# A nanobody against the iron donor protein CyaY

The nanobody covers a surface of CyaY from Pajaroellobacter abortibovis formed by a helix, a neighbouring strand and adjoining loops, where acidic side chains mix with basic ones. Every structure and outcome described here is computed rather than measured.

Target: MGRDMESIIYDRRVEDVFRRLDKGLEKVDCSLVDYNREEDVVKMTFRNGKQCVLNTRRAASQIWLAARAKGWHFSYDEASGQWIDGKHGRMELFSTIASIVQEESGLVLQWGE

Starting nanobody: QVQLVESGGGLVQAGGSLRLSCAASGFTGPIGLMRWYRQAPGKEREWVAAIKVKDGKPYYADSVKGRFTISRDNAKNTVYLQMNSLKPEDTAVYYCNVSARRGGRSLINYWGQGTQVTVSA

The predicted pose of the binder on its target:
Amino acid sequence: MGRDMESIIYDRRVEDVFRRLDKGLEKVDCSLVDYNREEDVVKMTFRNGKQCVLNTRRAASQIWLAARAKGWHFSYDEASGQWIDGKHGRMELFSTIASIVQEESGLVLQWGE
Amino acid sequence: QVQLVESGGGLVQAGGSLRLSCAASGFTGPIGLMRWYRQAPGKEREWVAAIKVKDGKPYYADSVKGRFTISRDNAKNTVYLQMNSLKPEDTAVYYCNVSARRGGRSLINYWGQGTQVTVSA
């Protein structure tokens, strides 16, 4: 029962992440960022062929992000309600993605609309 | 039972034209985005063109801009790729991709089986 509840909560939180990504990328110029989700993997491909890849890691209750030869491991922080990677100075998931997208494409993403 | 069926591929001489179609059916939620990708032998799959369903706005990879036109038939959930001034480097399997909501959740991507386009010199 406890394992099932933790898994259900994780799955809901991950789906909220995917919905927010969808909304933030809804009006983006597809020629600058091609966004593609296949099950538990989101791949953003930029004009120069570079990629930003997001994977869910259910067993660890984490979301992993890879871009520019770097990796982030985000855990859900109950107090803030945010996905946080403590190894990079408590970087937040969506601000990290926005920074990568801005650097690779010049686009400024809006996450709360 | 989502189905994407591509058609219209074939063999054509350089400078020629082809029109690809992708008929989409079986979706339980709204389609947000329809795209074409291609994959040449020994290469990674690459994005070619997209059309957003909400506003009908088309987008193109630099390598095909001015030569290819993406369009859709809103009533039939069919997306087209008109390919003009074809070059041998356009030779690839072309894949249809559709992003649609499933049960009101986030967008899910669906892939077709692909259609071969071969452009001879």
């Amino acid at each position: 029962m406890g394992r099932d509840m933790e898994s259900i909560i994780y799955d809901r939180r991950v789906e909220d992440v995917f919905r927010r990504l969808d909304k933030g990328l809804e009006k983006v110029d597809c020629s600058l960022v091609d966004y593609n989700r296949e099950e538990d993997v989101v791949k953003m491909t930029f004009r120069n062929g570079k990629q930003c890849v997001l994977n869910t890691r259910r067993a660890a209750s984490q979301i992993w992000l890879a871009a520019r030869a770097k990796g982030w491991h985000f855990s859900y922080d109950e107090a803030s309600g945010q996905w946080i990677d403590g190894k990079h100075g408590r970087m937040e998931l969506f601000s990290t993605i926005a920074s990568i997208v801005q650097e690779e494409s010049g686009l400024v993403l809006q996450w709360g609309e | 039972q989502v189905q994407l069926v591509e058609s219209g591929g074939g063999l054509v001489q350089a400078g020629g034209s082809l029109r690809l179609s992708c008929a989409a059916s079986g979706f339980t939620g709204p389609i947000g985005l329809m795209r074409w990708y291609r994959q040449a032998p020994g290469k990674e799959r690459e994005w070619v063109a997209a059309i957003k369903v909400k506003d009908g706005k088309p987008y193109y990879a630099d390598s095909v801009k001015g030569r290819f036109t993406i369009s859709r038939d809103n009533a039939k959930n069919t997306v087209y790729l008109q390919m003009n001034s074809l070059k041998p480097e356009d030779t690839a399997v072309y894949y249809c991709n559709v992003s649609a909501r499933r049960g009101g959740r986030s967008l899910i991507n669906y892939w077709g089986q692909g259609t071969q386009v071969t452009v001879s010199a």

Numbering runs sequentially along each chain rather than by an antibody scheme. Each round changes the nanobody and compares it with the template, the best design so far.

## Round 1: Asn109Asp

The binder with Asn109Asp is predicted to be much weaker than the template. In CDR3, Asn109 hydrogen-bonds to the target's Asn36 and Arg37 backbone. Aspartate keeps the shape but trades a hydrogen-bond donor for negative charge. No reliable complex emerges, leaving the cause open.

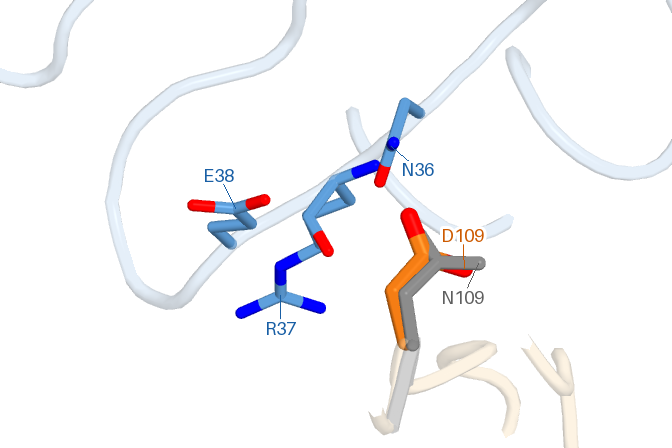
Asn109Asp (old side chain gray, new orange) is overlaid on the template pose beside target Asn36, Arg37 and Glu38 (blue). Only one of the repeated predictions is pictured each time, with dashes for its possible hydrogen bonds; a bond that most other predictions lack is treated as absent in the text.

## Round 2: Leu107Val + Asn109Asp

The predicted effect of Leu107Val + Asn109Asp on binding is a large reduction. CDR3's Leu107 rests against target Asp22 and bonds to it through its backbone. The variant's placement is uncertain, and since Asp109 alone already fares badly, valine cannot be judged.

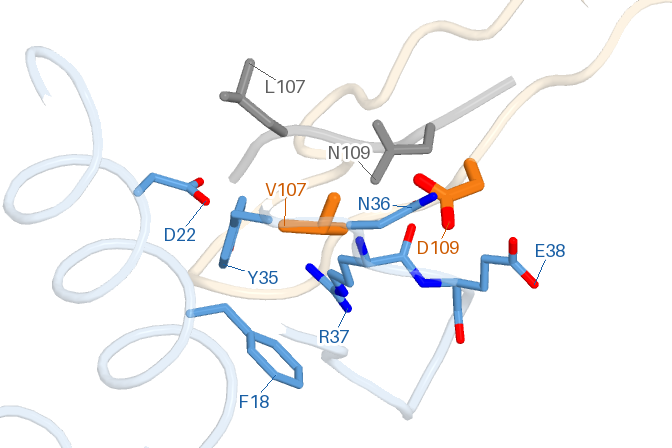
Leu107Val + Asn109Asp is overlaid near target Asp22, Asn36 and Arg37.

## Round 3: Lys52Met + Arg101Asn

I'd call Lys52Met + Arg101Asn a heavy loser for predicted binding. Lys52 in CDR2 hydrogen-bonds to the backbone of target Glu26 and Val28, whereas Arg101 in CDR3 only grazes Asp22. No dependable pose results. Methionine lacks lysine's ammonium group, making it the likelier cause.

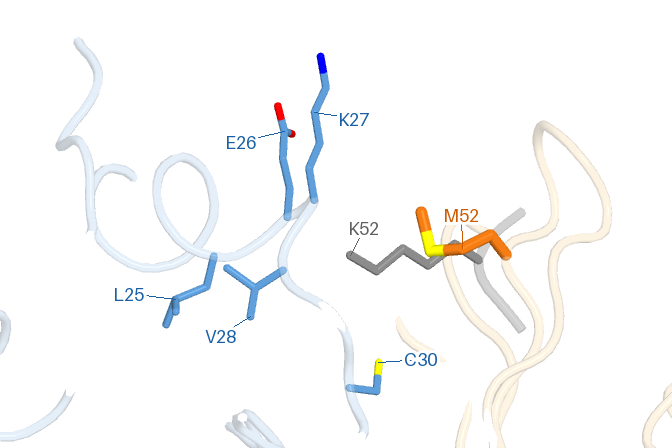
Lys52Met is shown with target Glu26, Val28 and Cys30.

## Round 4: Lys52Glu + Lys54Ala

Here Lys52Glu + Lys54Ala sharply lowers predicted binding, and the binder finds no settled position. Alanine removes a CDR2 charge close to the target's like-charged Lys27. Glutamate, however, cannot donate hydrogen bonds to backbone carbonyls, which may outweigh any relief.

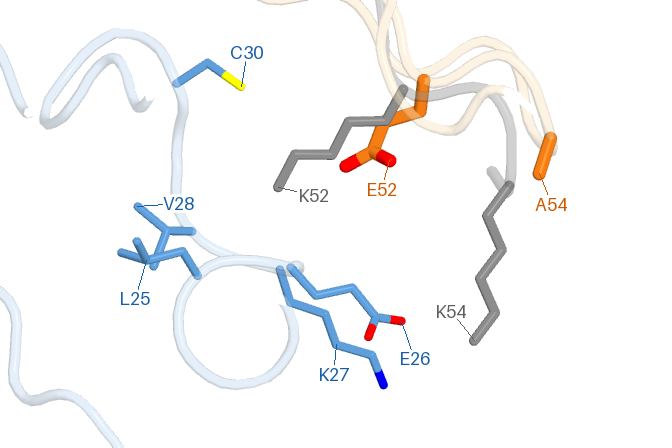
Lys52Glu + Lys54Ala is overlaid beside target Glu26, Lys27 and Val28.

## Round 5: Ile108Phe

Variant Ile108Phe shows a predicted gain in affinity. Isoleucine at this CDR3 position touches target Arg37, while phenylalanine also reaches Glu39, and the broader packing plausibly helps. The binder's Arg105 gains a salt bridge with Glu15, though it also nears the positive Arg37. This variant becomes the template.

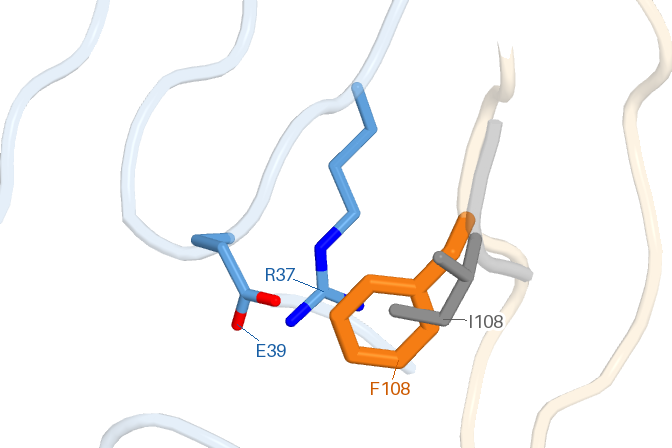
Ile108Phe is shown with target Arg37 and Glu39.

## Round 6: Gly32Ala + Asn109Asp

After Gly32Ala + Asn109Asp, predicted binding deteriorates greatly. Gly32 in CDR1 has no lasting target contact, while Asn109 pairs backbone to backbone with target Arg37. Without a trustworthy pose, the two changes cannot be separated.

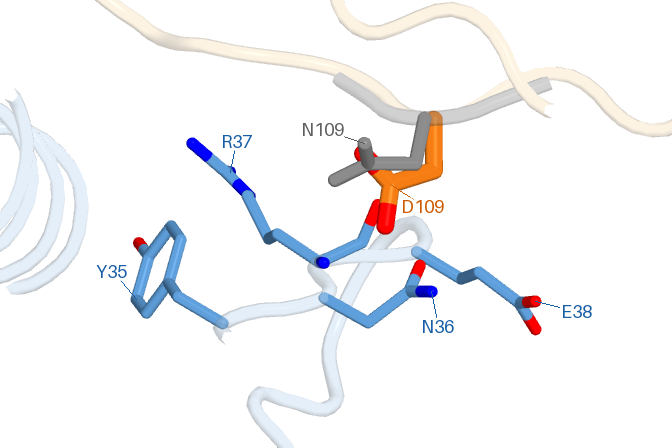
Asn109Asp is overlaid beside target Asn36 and Arg37.

## Round 7: Arg101Glu + Ser106Asn

The binder with Arg101Glu + Ser106Asn is predicted to be far weaker. CDR3's Ser106 hydrogen-bonds to target Glu15 and Arg37 and nestles against Phe18 and Arg19. Asparagine retains only a bond to Glu15, suggesting that it is too large for the site. Position 101 loses its faint touch on Asp22, and the binder's Arg105 loses its salt bridge.

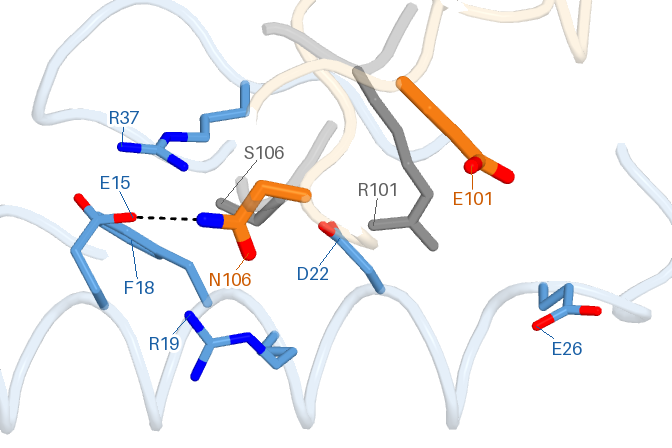
Arg101Glu + Ser106Asn is shown with target Glu15, Phe18, Arg19, Asp22 and Arg37.

## Round 8: Asp55Leu + Asn109Asp

The predicted effect of Asp55Leu + Asn109Asp is an improvement, and both changes enter the template. In CDR2, Asp55 has no steady contact, whereas leucine brushes target Glu26 and Lys27. Asp109 keeps asparagine's contacts and adds a hydrogen bond to Asn36.

Compared with round 6, this suggests that Asp109 depends on its context. Removing one negative charge may offset adding another against this acidic surface, but Leu55 is not tested alone.

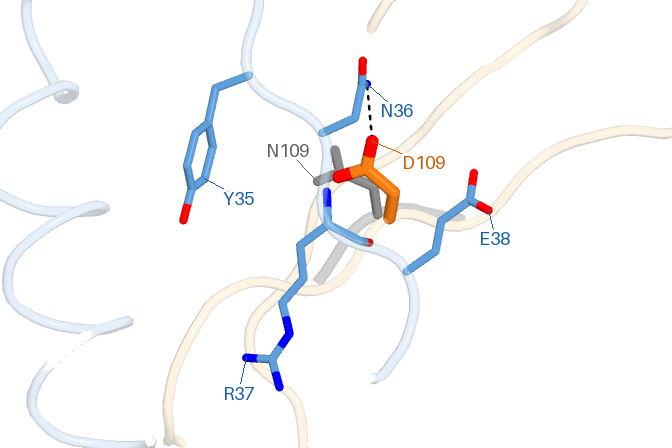
Asn109Asp is shown with target Asn36 and Arg37.

## Round 9: Arg35Met + Phe108Gly

I'd call Arg35Met + Phe108Gly a loser by a wide margin in predicted binding. Arg35 in CDR1 forms a salt bridge with target Asp34 and bonds to the Tyr35 backbone. Methionine offers neither interaction, and glycine has no side chain to cover Arg37 and Glu39. Either loss could explain why no reliable complex forms.

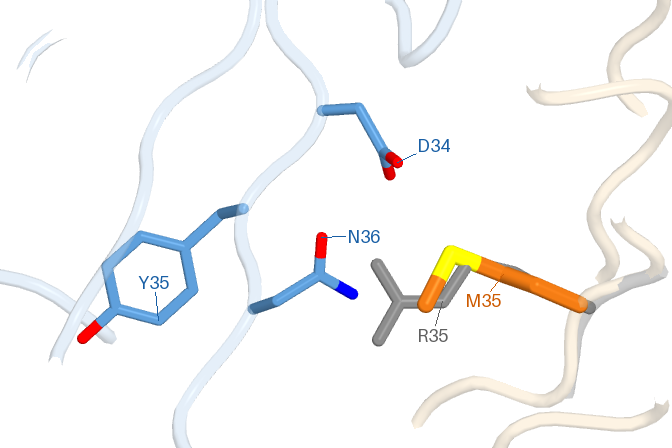
Arg35Met is overlaid beside target Asp34 and Tyr35.

## Round 10: Phe108Pro

Here Phe108Pro lowers predicted binding steeply. Proline still touches target Arg37 and Glu39 and adds Glu38, but contacts shift elsewhere. The binder's Arg102 loses a salt bridge with Glu39, Arg105 loses its packing on Glu15, and Ser106 trades a bond to Glu15 for one to Asp22. Proline's constrained backbone probably distorts CDR3, and small gains near target Lys27 and Cys30 do not compensate.

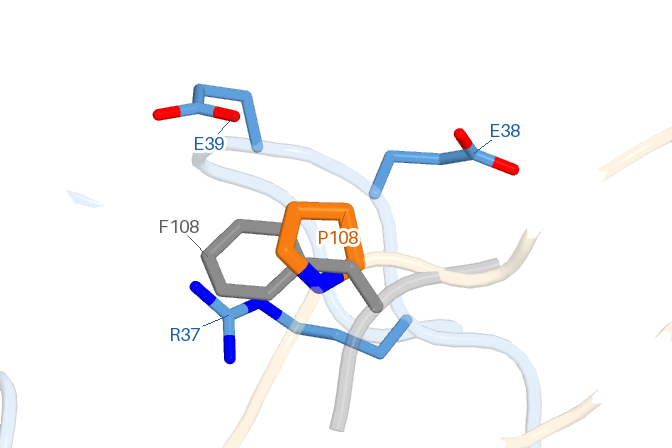
Phe108Pro is shown with target Arg37, Glu38 and Glu39.

## Round 11: Arg35Lys + Tyr59Thr

Variant Arg35Lys + Tyr59Thr shows a large predicted loss in affinity, with no convincing pose. Lysine keeps the charge but may not bridge target Asp34 and the Tyr35 backbone as arginine does. Threonine, meanwhile, removes the CDR2 ring that lies against target Asp29 and Cys30.

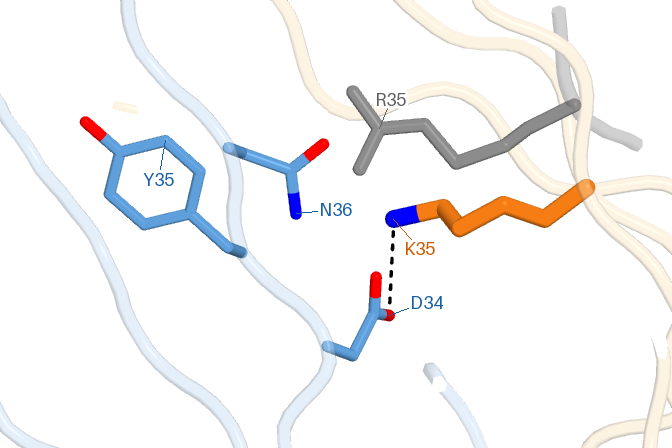
Arg35Lys is shown with target Asp34 and Tyr35.

## Round 12: Tyr59Arg + Asn97Ser

With Tyr59Arg + Asn97Ser, predicted binding deteriorates markedly and the docking is uncertain. Asn97, at the base of CDR3, only skims target Asn36. Losing tyrosine's flat surface over Asp29 and Cys30 seems the likelier cause, although arginine could in principle pair with the aspartate.

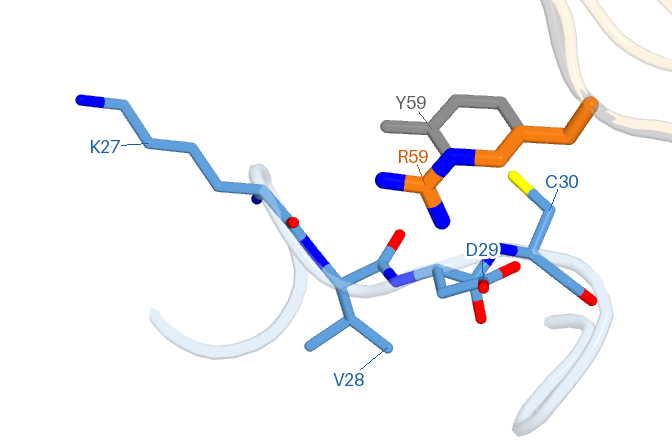
Tyr59Arg is overlaid beside target Asp29 and Cys30.

## Round 13: Arg35Phe + Asp109Glu

The binder with Arg35Phe + Asp109Glu is predicted to be much weaker and has no well-defined pose. Phenylalanine cannot form a salt bridge with target Asp34, and glutamate's extra length may spoil the fit at Asn36. Their separate effects are unknown.

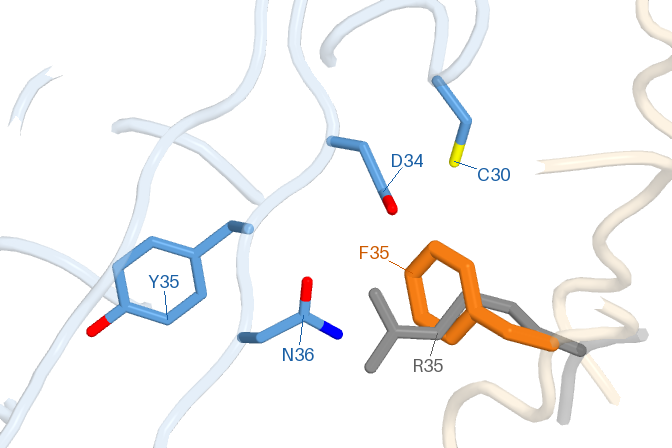
Arg35Phe is overlaid beside target Asp34 and Tyr35.

## Round 14: Lys54Ser + Phe108Leu

The predicted effect of Lys54Ser + Phe108Leu is an improvement, and both changes are carried forward. Lys54 has no steady contact in this template, while serine lightly touches target Glu26. Leucine keeps the packing on Arg37 and exchanges Glu39 for Glu38. The binder's Leu107 gains a backbone hydrogen bond to Arg37, although Arg102 now lies near that like charge. CDR3 may sit better, but neither change can claim the credit alone.

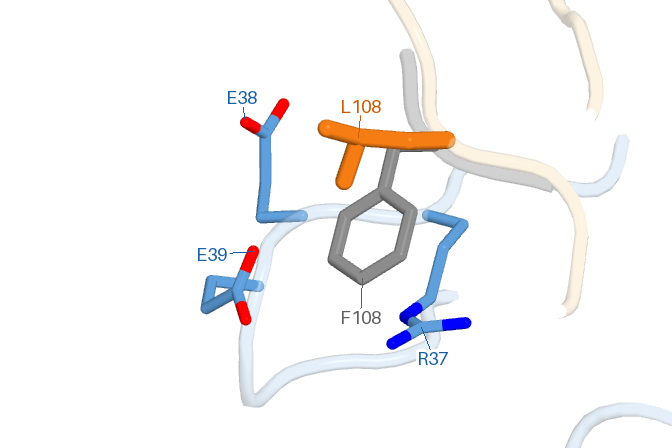
Phe108Leu is shown with target Arg37, Glu38 and Glu39.

## Round 15: Asn97Pro + Ser106Tyr

I'd call Asn97Pro + Ser106Tyr a severe loser for predicted binding. No credible complex is found. Tyrosine probably crowds serine's niche among target Glu15, Phe18 and Arg37, while proline, replacing a marginal contact with Asn36, could disturb the base of CDR3.

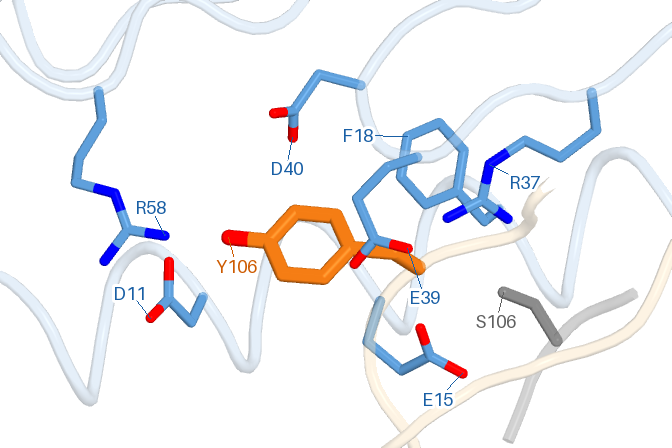
Ser106Tyr is overlaid among target Glu15, Phe18 and Arg37.

## Round 16: Lys52Met + Asp109Ser

Here Lys52Met + Asp109Ser greatly lowers predicted binding. Lys52 bonds to the backbone of target Leu25, Glu26 and Val28 and packs against Glu26 and Cys30, whereas methionine merely rests on Lys27. Ser109 keeps aspartate's hydrogen bonds but loses its packing. New contacts from the binder's Leu33 to Cys30, and from Arg35 and Asn97 to Asn36, do not compensate. As in rounds 3 and 4, the missing lysine is the leading suspect.

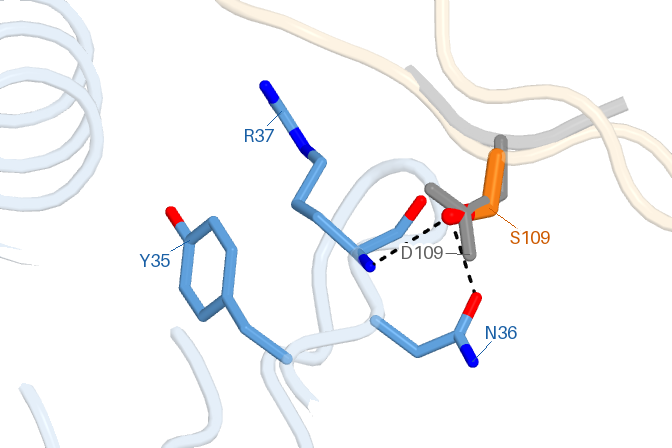
Asp109Ser is shown with target Asn36 and Arg37.

## Round 17: Tyr59Arg + Ser106Ile

Variant Tyr59Arg + Ser106Ile shows a major predicted loss in affinity and cannot be placed reliably. It gives up both the ring over target Asp29 and Cys30 and the hydroxyl that bonds to Glu15 and Arg37. Either could matter.

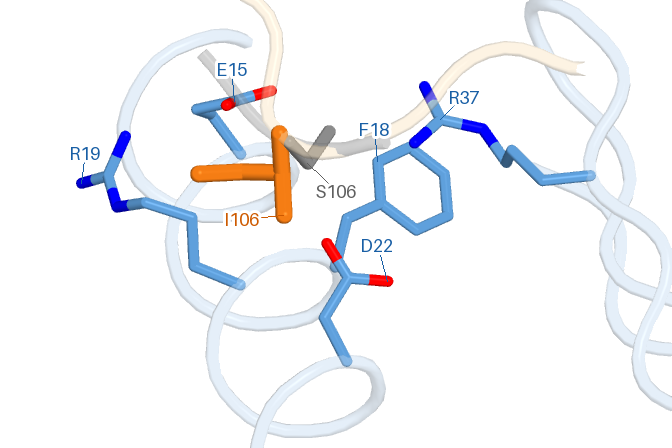
Ser106Ile is overlaid among target Glu15, Phe18, Arg19 and Arg37.

## What this target wants from a binder

The best design comes from round 14 and differs from the start by Lys54Ser + Asp55Leu + Ile108Leu + Asn109Asp. Its interface is confidently modelled, and its predicted binding is far better than the start's.

Final nanobody: QVQLVESGGGLVQAGGSLRLSCAASGFTGPIGLMRWYRQAPGKEREWVAAIKVSLGKPYYADSVKGRFTISRDNAKNTVYLQMNSLKPEDTAVYYCNVSARRGGRSLLDYWGQGTQVTVSA

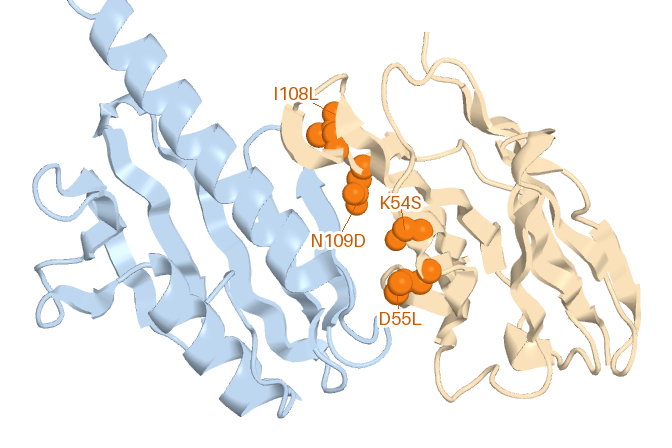
The final complex shows the target in pale blue, the binder in pale orange and the changed side chains as orange spheres.

The predictions favor keeping the binder's Arg35 for target Asp34, Lys52 for the backbone at the helix end, Tyr59 over Asp29 and Cys30, and a small hydroxyl, Ser106, beside Glu15 and Arg37. Every variant replacing one of these fares much worse, though always with a second change. Untested framework contacts also carry the interface: Tyr37 with target Asp34 and Asn36, Trp47 with Cys30 to Asp34, Asp62 with Arg47, and Trp111 with Glu38.

The modelled gains arise around these anchors. Position 108 suits a sizeable hydrophobic residue, leucine or phenylalanine, against target Arg37, and positions 54 and 55 accept uncharged side chains. Position 109 suits a short polar residue while its backbone pairs with Arg37, but aspartate succeeds there only alongside Leu55. The predictions argue against proline at 108, bulk at 106, and removing the positive charge at 35 or 52.